Designing a minibinder against a gammaproteobacterial methyltransferase

The target is methylated-DNA--[protein]-cysteine S-methyltransferase from Gammaproteobacteria.

Target sequence: MKIRLVDYQDGLDARYGNSPSPFGSLWLVWTESGIEQLVFQDRGETDPFRVFPRLDKSRCFNRDDAGVAAFVQTLFRRPARENPQEDSLTLSAKGTVFQRQVWQVLLSIPFASVITYQQVASAIDQPKAVRAVASAIGANPVAWLVPCHRVIRSNGELGGYRWGLPRKQQMLDWEQSVSA

Starting binder: MDDEEERFIKMLRRRLRRYQRKLRRLEKNGGDKKSKEYRERYQYLKENIELLKWLLKNLEKQQ

Co-folded model of the target and the binder:
Amino acid sequence: MKIRLVDYQDGLDARYGNSPSPFGSLWLVWTESGIEQLVFQDRGETDPFRVFPRLDKSRCFNRDDAGVAAFVQTLFRRPARENPQEDSLTLSAKGTVFQRQVWQVLLSIPFASVITYQQVASAIDQPKAVRAVASAIGANPVAWLVPCHRVIRSNGELGGYRWGLPRKQQMLDWEQSVSA
Amino acid sequence: MDDEEERFIKMLRRRLRRYQRKLRRLEKNGGDKKSKEYRERYQYLKENIELLKWLLKNLEKQQ
């Protein structure tokens, strides 16, 4: 699966919804330009303006749970070992220039691999900005696909994860098990 | 390829070349190779070079 971060387009009508996933109830917002947000929320909330941070209330949002279920079938597939050319997926995630630079580093982390917050800061040529990098990682709007779960502390501790450290650990364990 | 991704790859390649040059200069002209200052600078440059190569290899594999 090739994941591409494209420019965010304002004002597009969007679809949203939820589906079960290997890591809990998955909620998605997408447009014709791509996926804008992917979050995990198991608390039973159904109002998209309470599930997703910072949705623009002036936009039209149409519920489509079947569309989310279709995405889930592709999001958690085992990486093809013999067919590296697979479906591509476009992310139209809103963010600052700095946030998007950080997210580009995350997208370059290989499957079943981890790097440290310091290494992310170094990769964007701002080795002194570790706290700002951690904040940008925590602001990631697209769980799993922008793999912020692959960033850990230099001492091997998980650090943080917006959707809970147990889920971060589950994702890391899953990636290791399917890569074997 | 997205223009933003292409700019990011070019930035990583530029940074890699810069660190490689700095490492070569350190190896040639860095003074006492057993000093703490030399060892720390060498390790920093080497780790960043390996990180950038690894990230670029993965990005190029996705192409």
């Amino acid at each position: 699966m090739k994941i591409r971060l494209v420019d965010y387009q304002d004002g597009l009508d969007a679809r949203y919804g939820n589906s079960p996933s290997p890591f809990g109830s998955l909620w998605l917002v997408w447009t014709e330009s791509g996926i804008e947000q992917l979050v995990f929320q198991d608390r039973g909330e159904t109002d998209p303006f309470r599930v997703f941070p910072r949705l623009d209330k002036s936009r039209c949002f149409n519920r489509d749970d079947a569309g989310v279920a279709a995405f889930v079938q592709t999001l958690f597939r085992r990486p093809a070992r013999e067919n590296p050319q697979e479906d591509s997926l476009t992310l139209s995630a809103k963010g600052t220039v700095f946030q998007r630079q950080v997210w580009q580093v995350l997208l370059s982390i290989p499957f079943a691999s981890v790097i440290t917050y310091q290494q992310v800061a170094s990769a964007i040529d701002q080795p002194k900005a570790v706290r700002a990098v951690a904040s940008a990682i925590g602001a990631n709007p697209v769980a799993w696909l922008v793999p912020c779960h692959r960033v850990i502390r230099s001492n091997g501790e998980l650090g943080g994860y917006r959707w809970g450290l147990p889920r971060k650990q589950q994702m890391l364990d899953w990636e290791q098990s399917v890569s074997a | 390829m997205d223009d933003e991704e292409e700019r990011f790859i070019k930035m990583l390649r530029r940074r890699l070349r810069r660190y490689q040059r700095k490492l070569r200069r350190l190896e040639k002209n860095g003074g006492d190779k057993k000093s703490k200052e030399y060892r720390e600078r060498y390790q920093y440059l080497k780790e960043n070079i390996e990180l950038l190569k690894w990230l670029l290899k993965n990005l190029e594999k996705q192409q």

Every structure and binding outcome here is a computed prediction, and none has been measured.

1. Problem: The starting binder has no reliable pose, so its residues have no known contacts. What follows from R18Y in helix 1, Y44F in helix 2 and Q63H at the tail? Solution: The variant ranks lower, and the starting design remains the parent. The pose is still uncertain, leaving no contacts to explain the result.

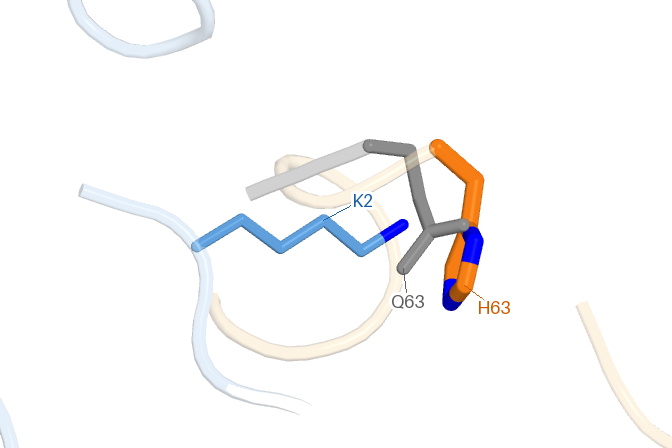
Q63H is shown near target Lys2, with the old side chain gray, the new one orange and target residues blue. In every panel, a dashed line is a polar contact in that particular model; the text counts only contacts that most of the models share.

2. Problem: Binder Asn48 sits in helix 2 of the same unplaced parent. What does N48T do? Solution: Predicted binding is much stronger, and this variant becomes the parent. A pose emerges in which Thr48 grazes target Ser122. So light a touch hardly explains the gain, though replacing a polar amide with a compact, partly nonpolar side chain may let the helix settle against the target.

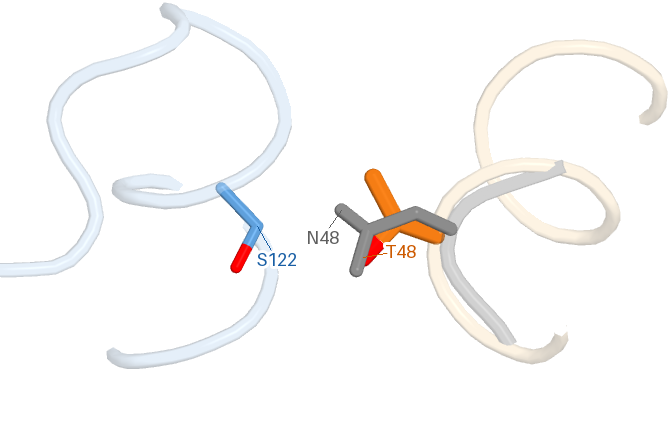
N48T is shown with target Ser122.

3. Problem: Binder Met11, in helix 1, only brushes target Gln101. How does M11P fare? Solution: Computed binding goes down sharply, and the mutation is discarded. The pose becomes uncertain. Proline lacks the backbone NH that a helix needs for hydrogen bonding, so a distorted helix is a likelier cause than the loss of a faint contact.

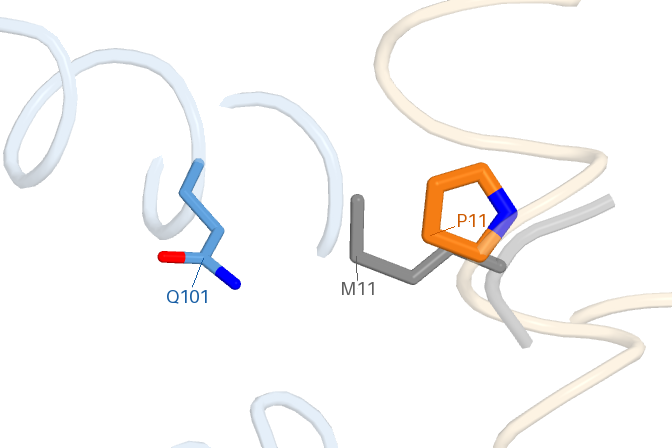
M11P is shown with target Gln101.

4. Problem: In binder helix 1, Phe8 packs against target Gln104 and Val105, while Arg15 lies on Ile124 and Asp125 and hydrogen-bonds to the backbone of Ala123 and Ile124. In helix 2, Leu52 rests on target Ala123. What comes of combining F8T, R15I and L52Y? Solution: The variant is predicted to bind far worse, so the parent stays. No dependable pose survives. Threonine offers less packing surface and tyrosine may crowd Ala123, but this round cannot separate the three mutations.

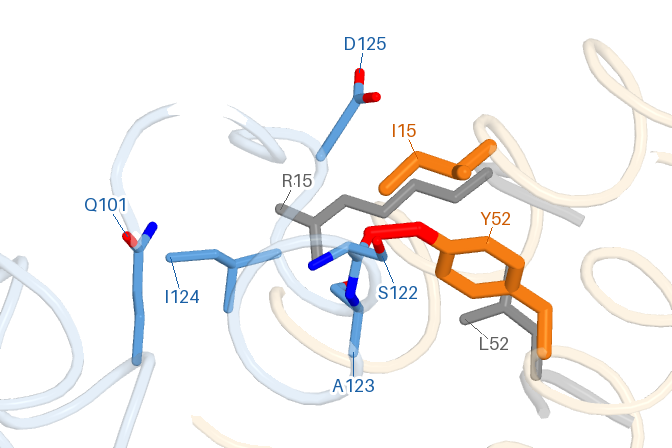
R15I and L52Y are shown with target Gln101, Ser122, Ala123, Ile124 and Asp125.

5. Problem: Binder Phe8 covers Gln104 and Val105 on a target helix. What happens when F8Y adds a hydroxyl to its ring? Solution: Predicted affinity is lower, and Phe8 is kept. Tyr8 retains the packing and adds a hydrogen bond to the Val105 backbone. However, binder Asp3 loses its salt bridge to target Arg4, and binder Arg15 loses its bond to the Ile124 backbone. The longer side chain may nudge helix 1 out of position, costing more than the new bond returns.

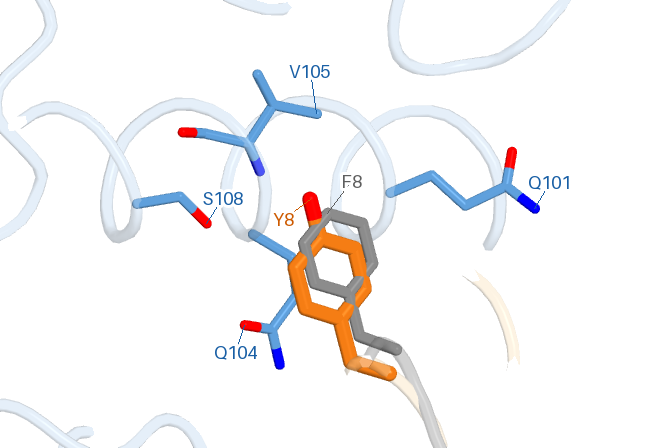
F8Y is shown with target Gln101, Gln104, Val105 and Ser108.

6. Problem: Binder Phe8 packs against target Gln104 and Val105. In helix 2, Leu55 touches target Ser108, and Gln62 hydrogen-bonds through its backbone to target Lys2. What is the effect of F8L, L55R and Q62R together? Solution: The design ranks far lower and is set aside. It cannot be placed reliably on the target. Removing the ring at position 8 or putting a charge into the packing at 55 could be responsible, but neither is tested alone.

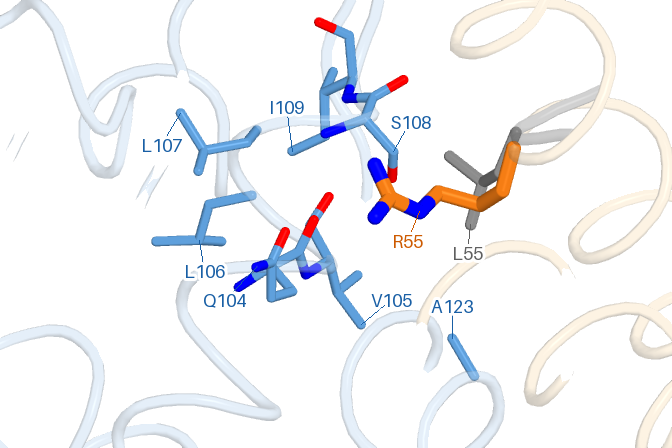
L55R is shown, with the variant laid onto the parent's pose, beside target residues Gln104 through Ile109 and Ala123.

7. Problem: Binder Trp54, in helix 2, lies against target Pro110, Ser113 and Ile115. What does W54M change? Solution: Computed binding goes up substantially, making this the new parent. Met54 keeps only the Pro110 contact, but binder Leu51 now packs against target Ile115, and binder Leu55 reaches target Ile109. The rigid indole probably held the helix away from these nonpolar loop residues, whereas flexible methionine lets its neighbors close in.

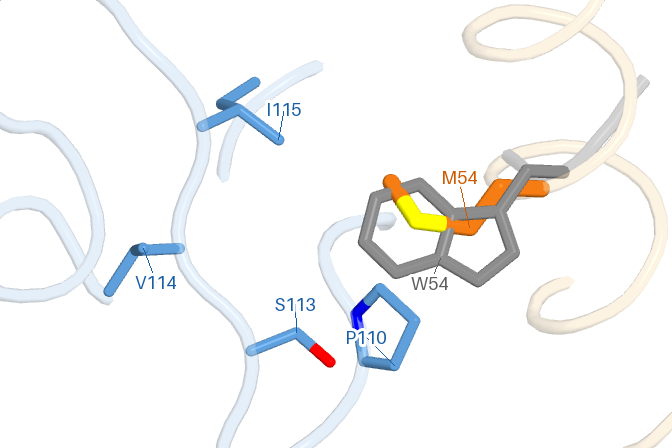
W54M is shown with target Pro110, Ser113, Val114 and Ile115.

8. Problem: In binder helix 1, Ile9 and Lys28 make no lasting target contact. Arg15 packs against target Ile124 and Asp125 and hydrogen-bonds to the Ala123 backbone. How do I9Y, R15I and K28R perform together? Solution: Predicted affinity is higher, and all three are carried forward. Ile15 keeps the packing without the hydrogen bond, while Tyr9 and Arg28 have no steady partner on the target. A nonpolar match with Ile124 is a plausible benefit, though no single mutation can be credited. The result also suggests that R15I was not the main trouble in round 4.

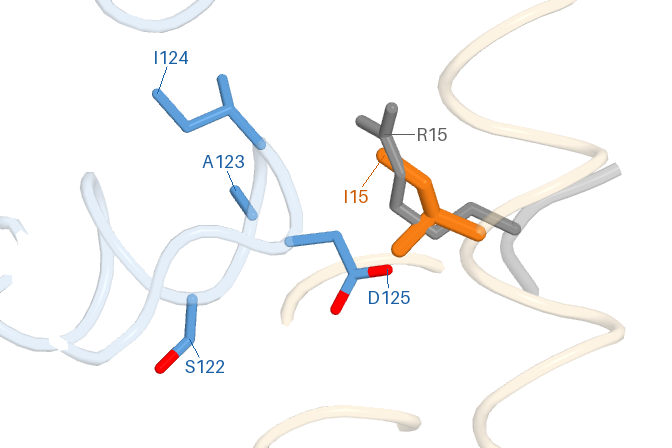
R15I is shown with target Ser122, Ala123, Ile124 and Asp125.

9. Problem: Binder Arg18, in helix 1, forms a salt bridge with Asp125 in a target loop. What does R18K do? Solution: Predicted binding is essentially unchanged, so the parent keeps its arginine. Lys18 preserves the salt bridge and also packs against Asp125. Either positive side chain appears able to serve this acidic partner.

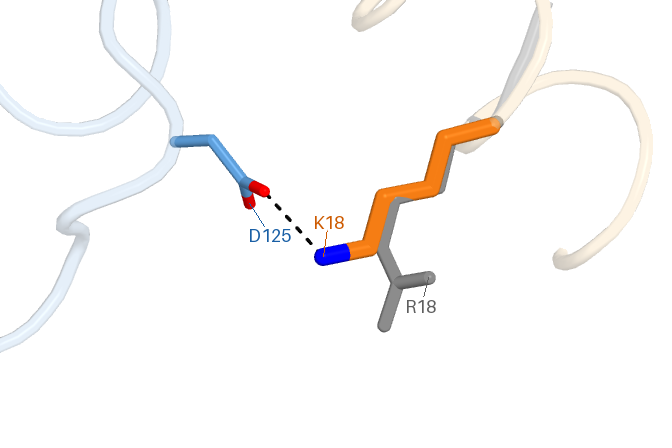
R18K is shown with target Asp125.

10. Problem: Binder Leu52 rests on the small side chain of target Ala123. How does the larger ring of L52F fare? Solution: Predicted binding is much weaker, and leucine stays. Phe52 still touches Ala123, but binder Ile15 comes off target Ile124, and binder Tyr19 and Tyr44 lose their hydrogen bonds to target Asp125 and Ser122, respectively. The ring probably acts as a wedge, lifting both binder helices from this patch.

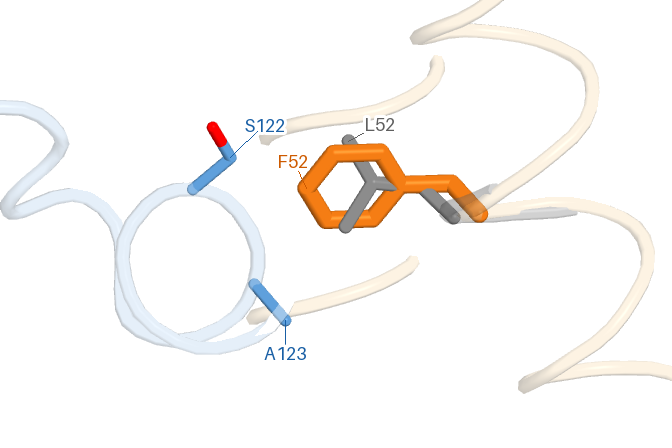
L52F is shown with target Ser122 and Ala123.

11. Problem: Binder Met11 skims target Gln101 and Ile124, Leu52 packs against Ala123, and Gln62 hydrogen-bonds to the backbone of target Leu107. What results from M11Q, L52K and Q62R? Solution: Computed binding goes down steeply, and the parent is retained. Gln11 grazes only Gln101. Binder Lys52 and Thr48 form hydrogen bonds with target Ser122, and Arg62 bonds to the backbone of target Ile3 as well as Leu107. Meanwhile, the packing on Ala123 disappears, binder Ile15 leaves Ile124, and binder Tyr44 loses its hold on Ser122. The new polar bonds seem a poor trade for that fit, although the blame cannot be assigned to one mutation.

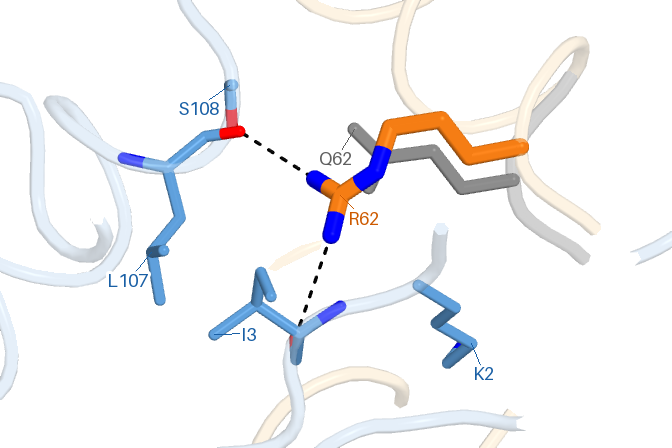
Q62R is shown with target Lys2, Ile3, Leu107 and Ser108.

12. Problem: Binder Asp2, in the opening loop, brushes target Leu5. Phe8 lies on target Gln104 and Val105, and Ile15 on Ile124 and Asp125. What do D2I, F8S and I15W do together? Solution: Predicted affinity is far lower, and none is adopted. The pose is no longer reliable. Serine may leave a gap where the ring was, and tryptophan may be too bulky at 15, but their effects are not separated.

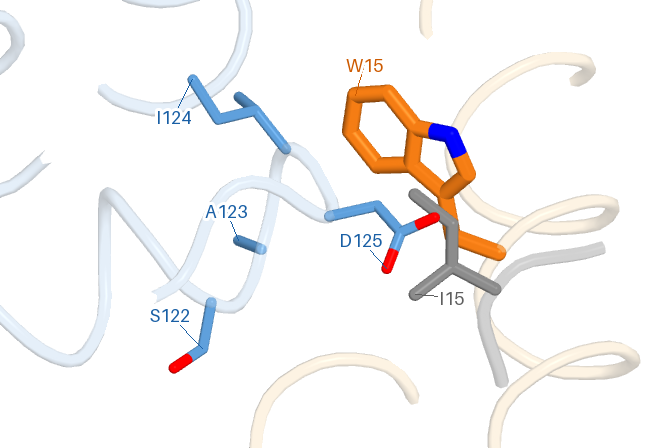
I15W is shown with target Ser122, Ala123, Ile124 and Asp125.

13. Problem: Binder Leu51, in helix 2, packs against target Ile115 and Gln119. What follows from L51F? Solution: The variant is predicted to bind much worse, so Leu51 remains. Phe51 keeps those contacts and reaches target Ala123. Farther along the helix, however, binder Leu55 loses target Ile109, Asn58 loses its packing on Pro110, and Leu59 its packing on Ser108. The extra bulk likely tilts the end of helix 2 away from the target.

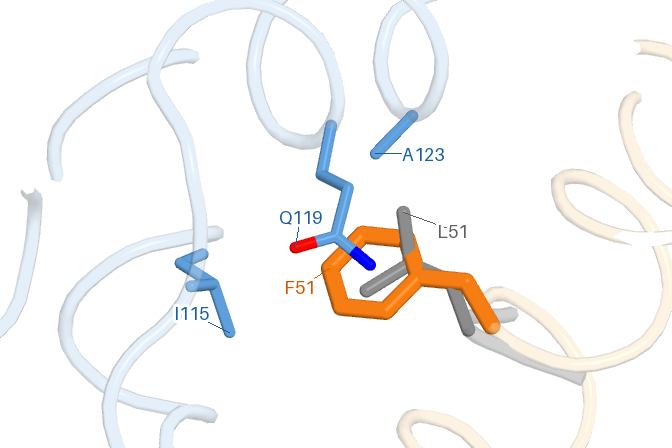
L51F is shown with target Ile115, Gln119 and Ala123.

14. Problem: Binder Glu50, in helix 2, has no persistent contact with the target. What does E50A do? Solution: The design ranks about level with the parent, which is kept. Ala50 has no steady contact either. Alanine suits a helix, and the charge it replaces apparently contributes little to the modelled interface.

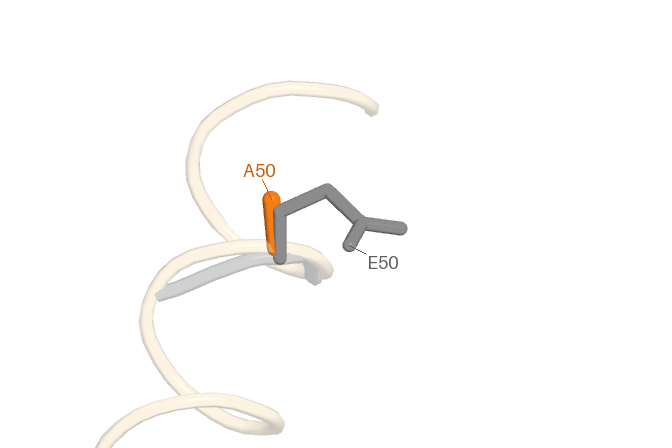
E50A is shown, with no target residue close enough to be drawn.

15. Problem: Binder Phe8 packs against target Gln104 and Val105, Arg18 pairs with target Asp125, and Glu37 in helix 2 has no stable target partner. What comes of F8H, R18K and E37K? Solution: Computed binding holds roughly steady, and the parent stays. His8 keeps the packing and hydrogen-bonds to target Ser108 and the Gln104 backbone. Lys18 maintains the salt bridge, and Lys37 finds no steady partner. Binder Met11 gains packing on target Ile124, while binder Tyr44 stops packing on Ser122. Since R18K alone was neutral, histidine's compact ring looks like a workable substitute for phenylalanine, although it is not tested by itself.

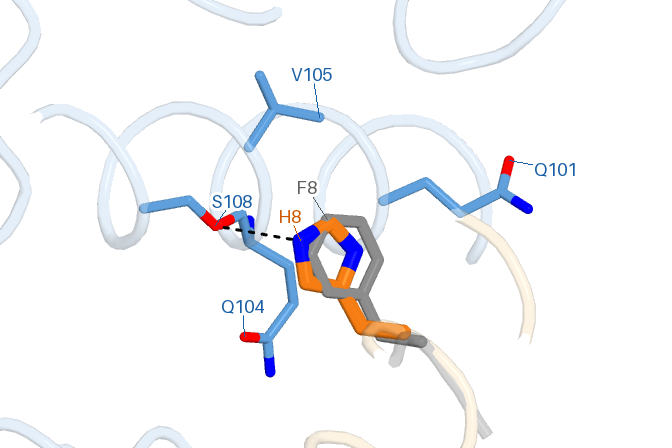
F8H is shown with target Gln101, Gln104, Val105 and Ser108.

The best design overall comes from round 8 and carries I9Y, R15I, K28R, N48T and W54M. It ranks far higher than the starting binder and has a confidently predicted interface.

Final binder: MDDEEERFYKMLRRILRRYQRKLRRLERNGGDKKSKEYRERYQYLKETIELLKMLLKNLEKQQ

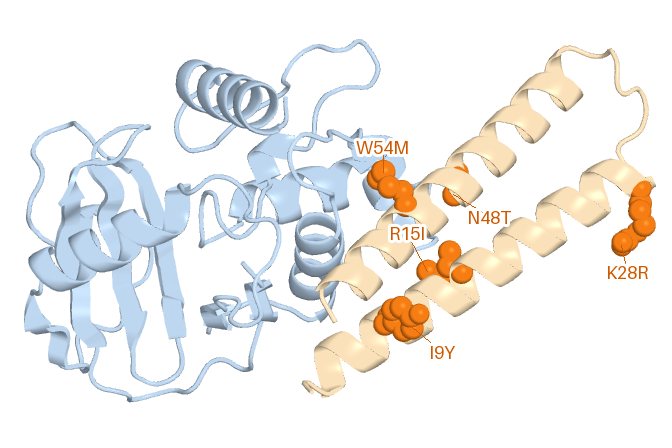
The final complex is shown with the target pale blue, the binder pale orange and the side chains that differ from the start as orange spheres.

The predictions favor a binder that lays two helices closely against this target. On helix 1, they favor a compact ring at position 8 over target Gln104 and Val105, with phenylalanine retained and histidine apparently tolerated. Isoleucine at 15 suits target Ile124, and either arginine or lysine at 18 pairs with Asp125, which also hydrogen-bonds to binder Tyr19. Binder Glu4 forms a salt bridge with target Arg100, though it sits near the like charge of target Asp7.

On helix 2, the predictions favor threonine over asparagine at 48 and methionine over tryptophan at 54, beside target Pro110. Leucines carry much of the packing: 51 on target Ile115 and Gln119, 52 on Ala123, 55 on Ser108 and Ile109, and 59 on Ser108. Around them, binder Tyr44 hydrogen-bonds to target Ser122, while Asn58 and Gln62 bond to the backbone of target Ser108 and Leu107, respectively. Position 50 tolerates alanine.

The predictions disfavor phenylalanine at 51 or 52, tyrosine at 8 and proline at 11. Removing the ring at 8 or placing a charge at 52 or 55 also looks risky, though those changes appear only in combinations. In these models, an added contact is a poor bargain when it pulls the rest of the helix away from the target.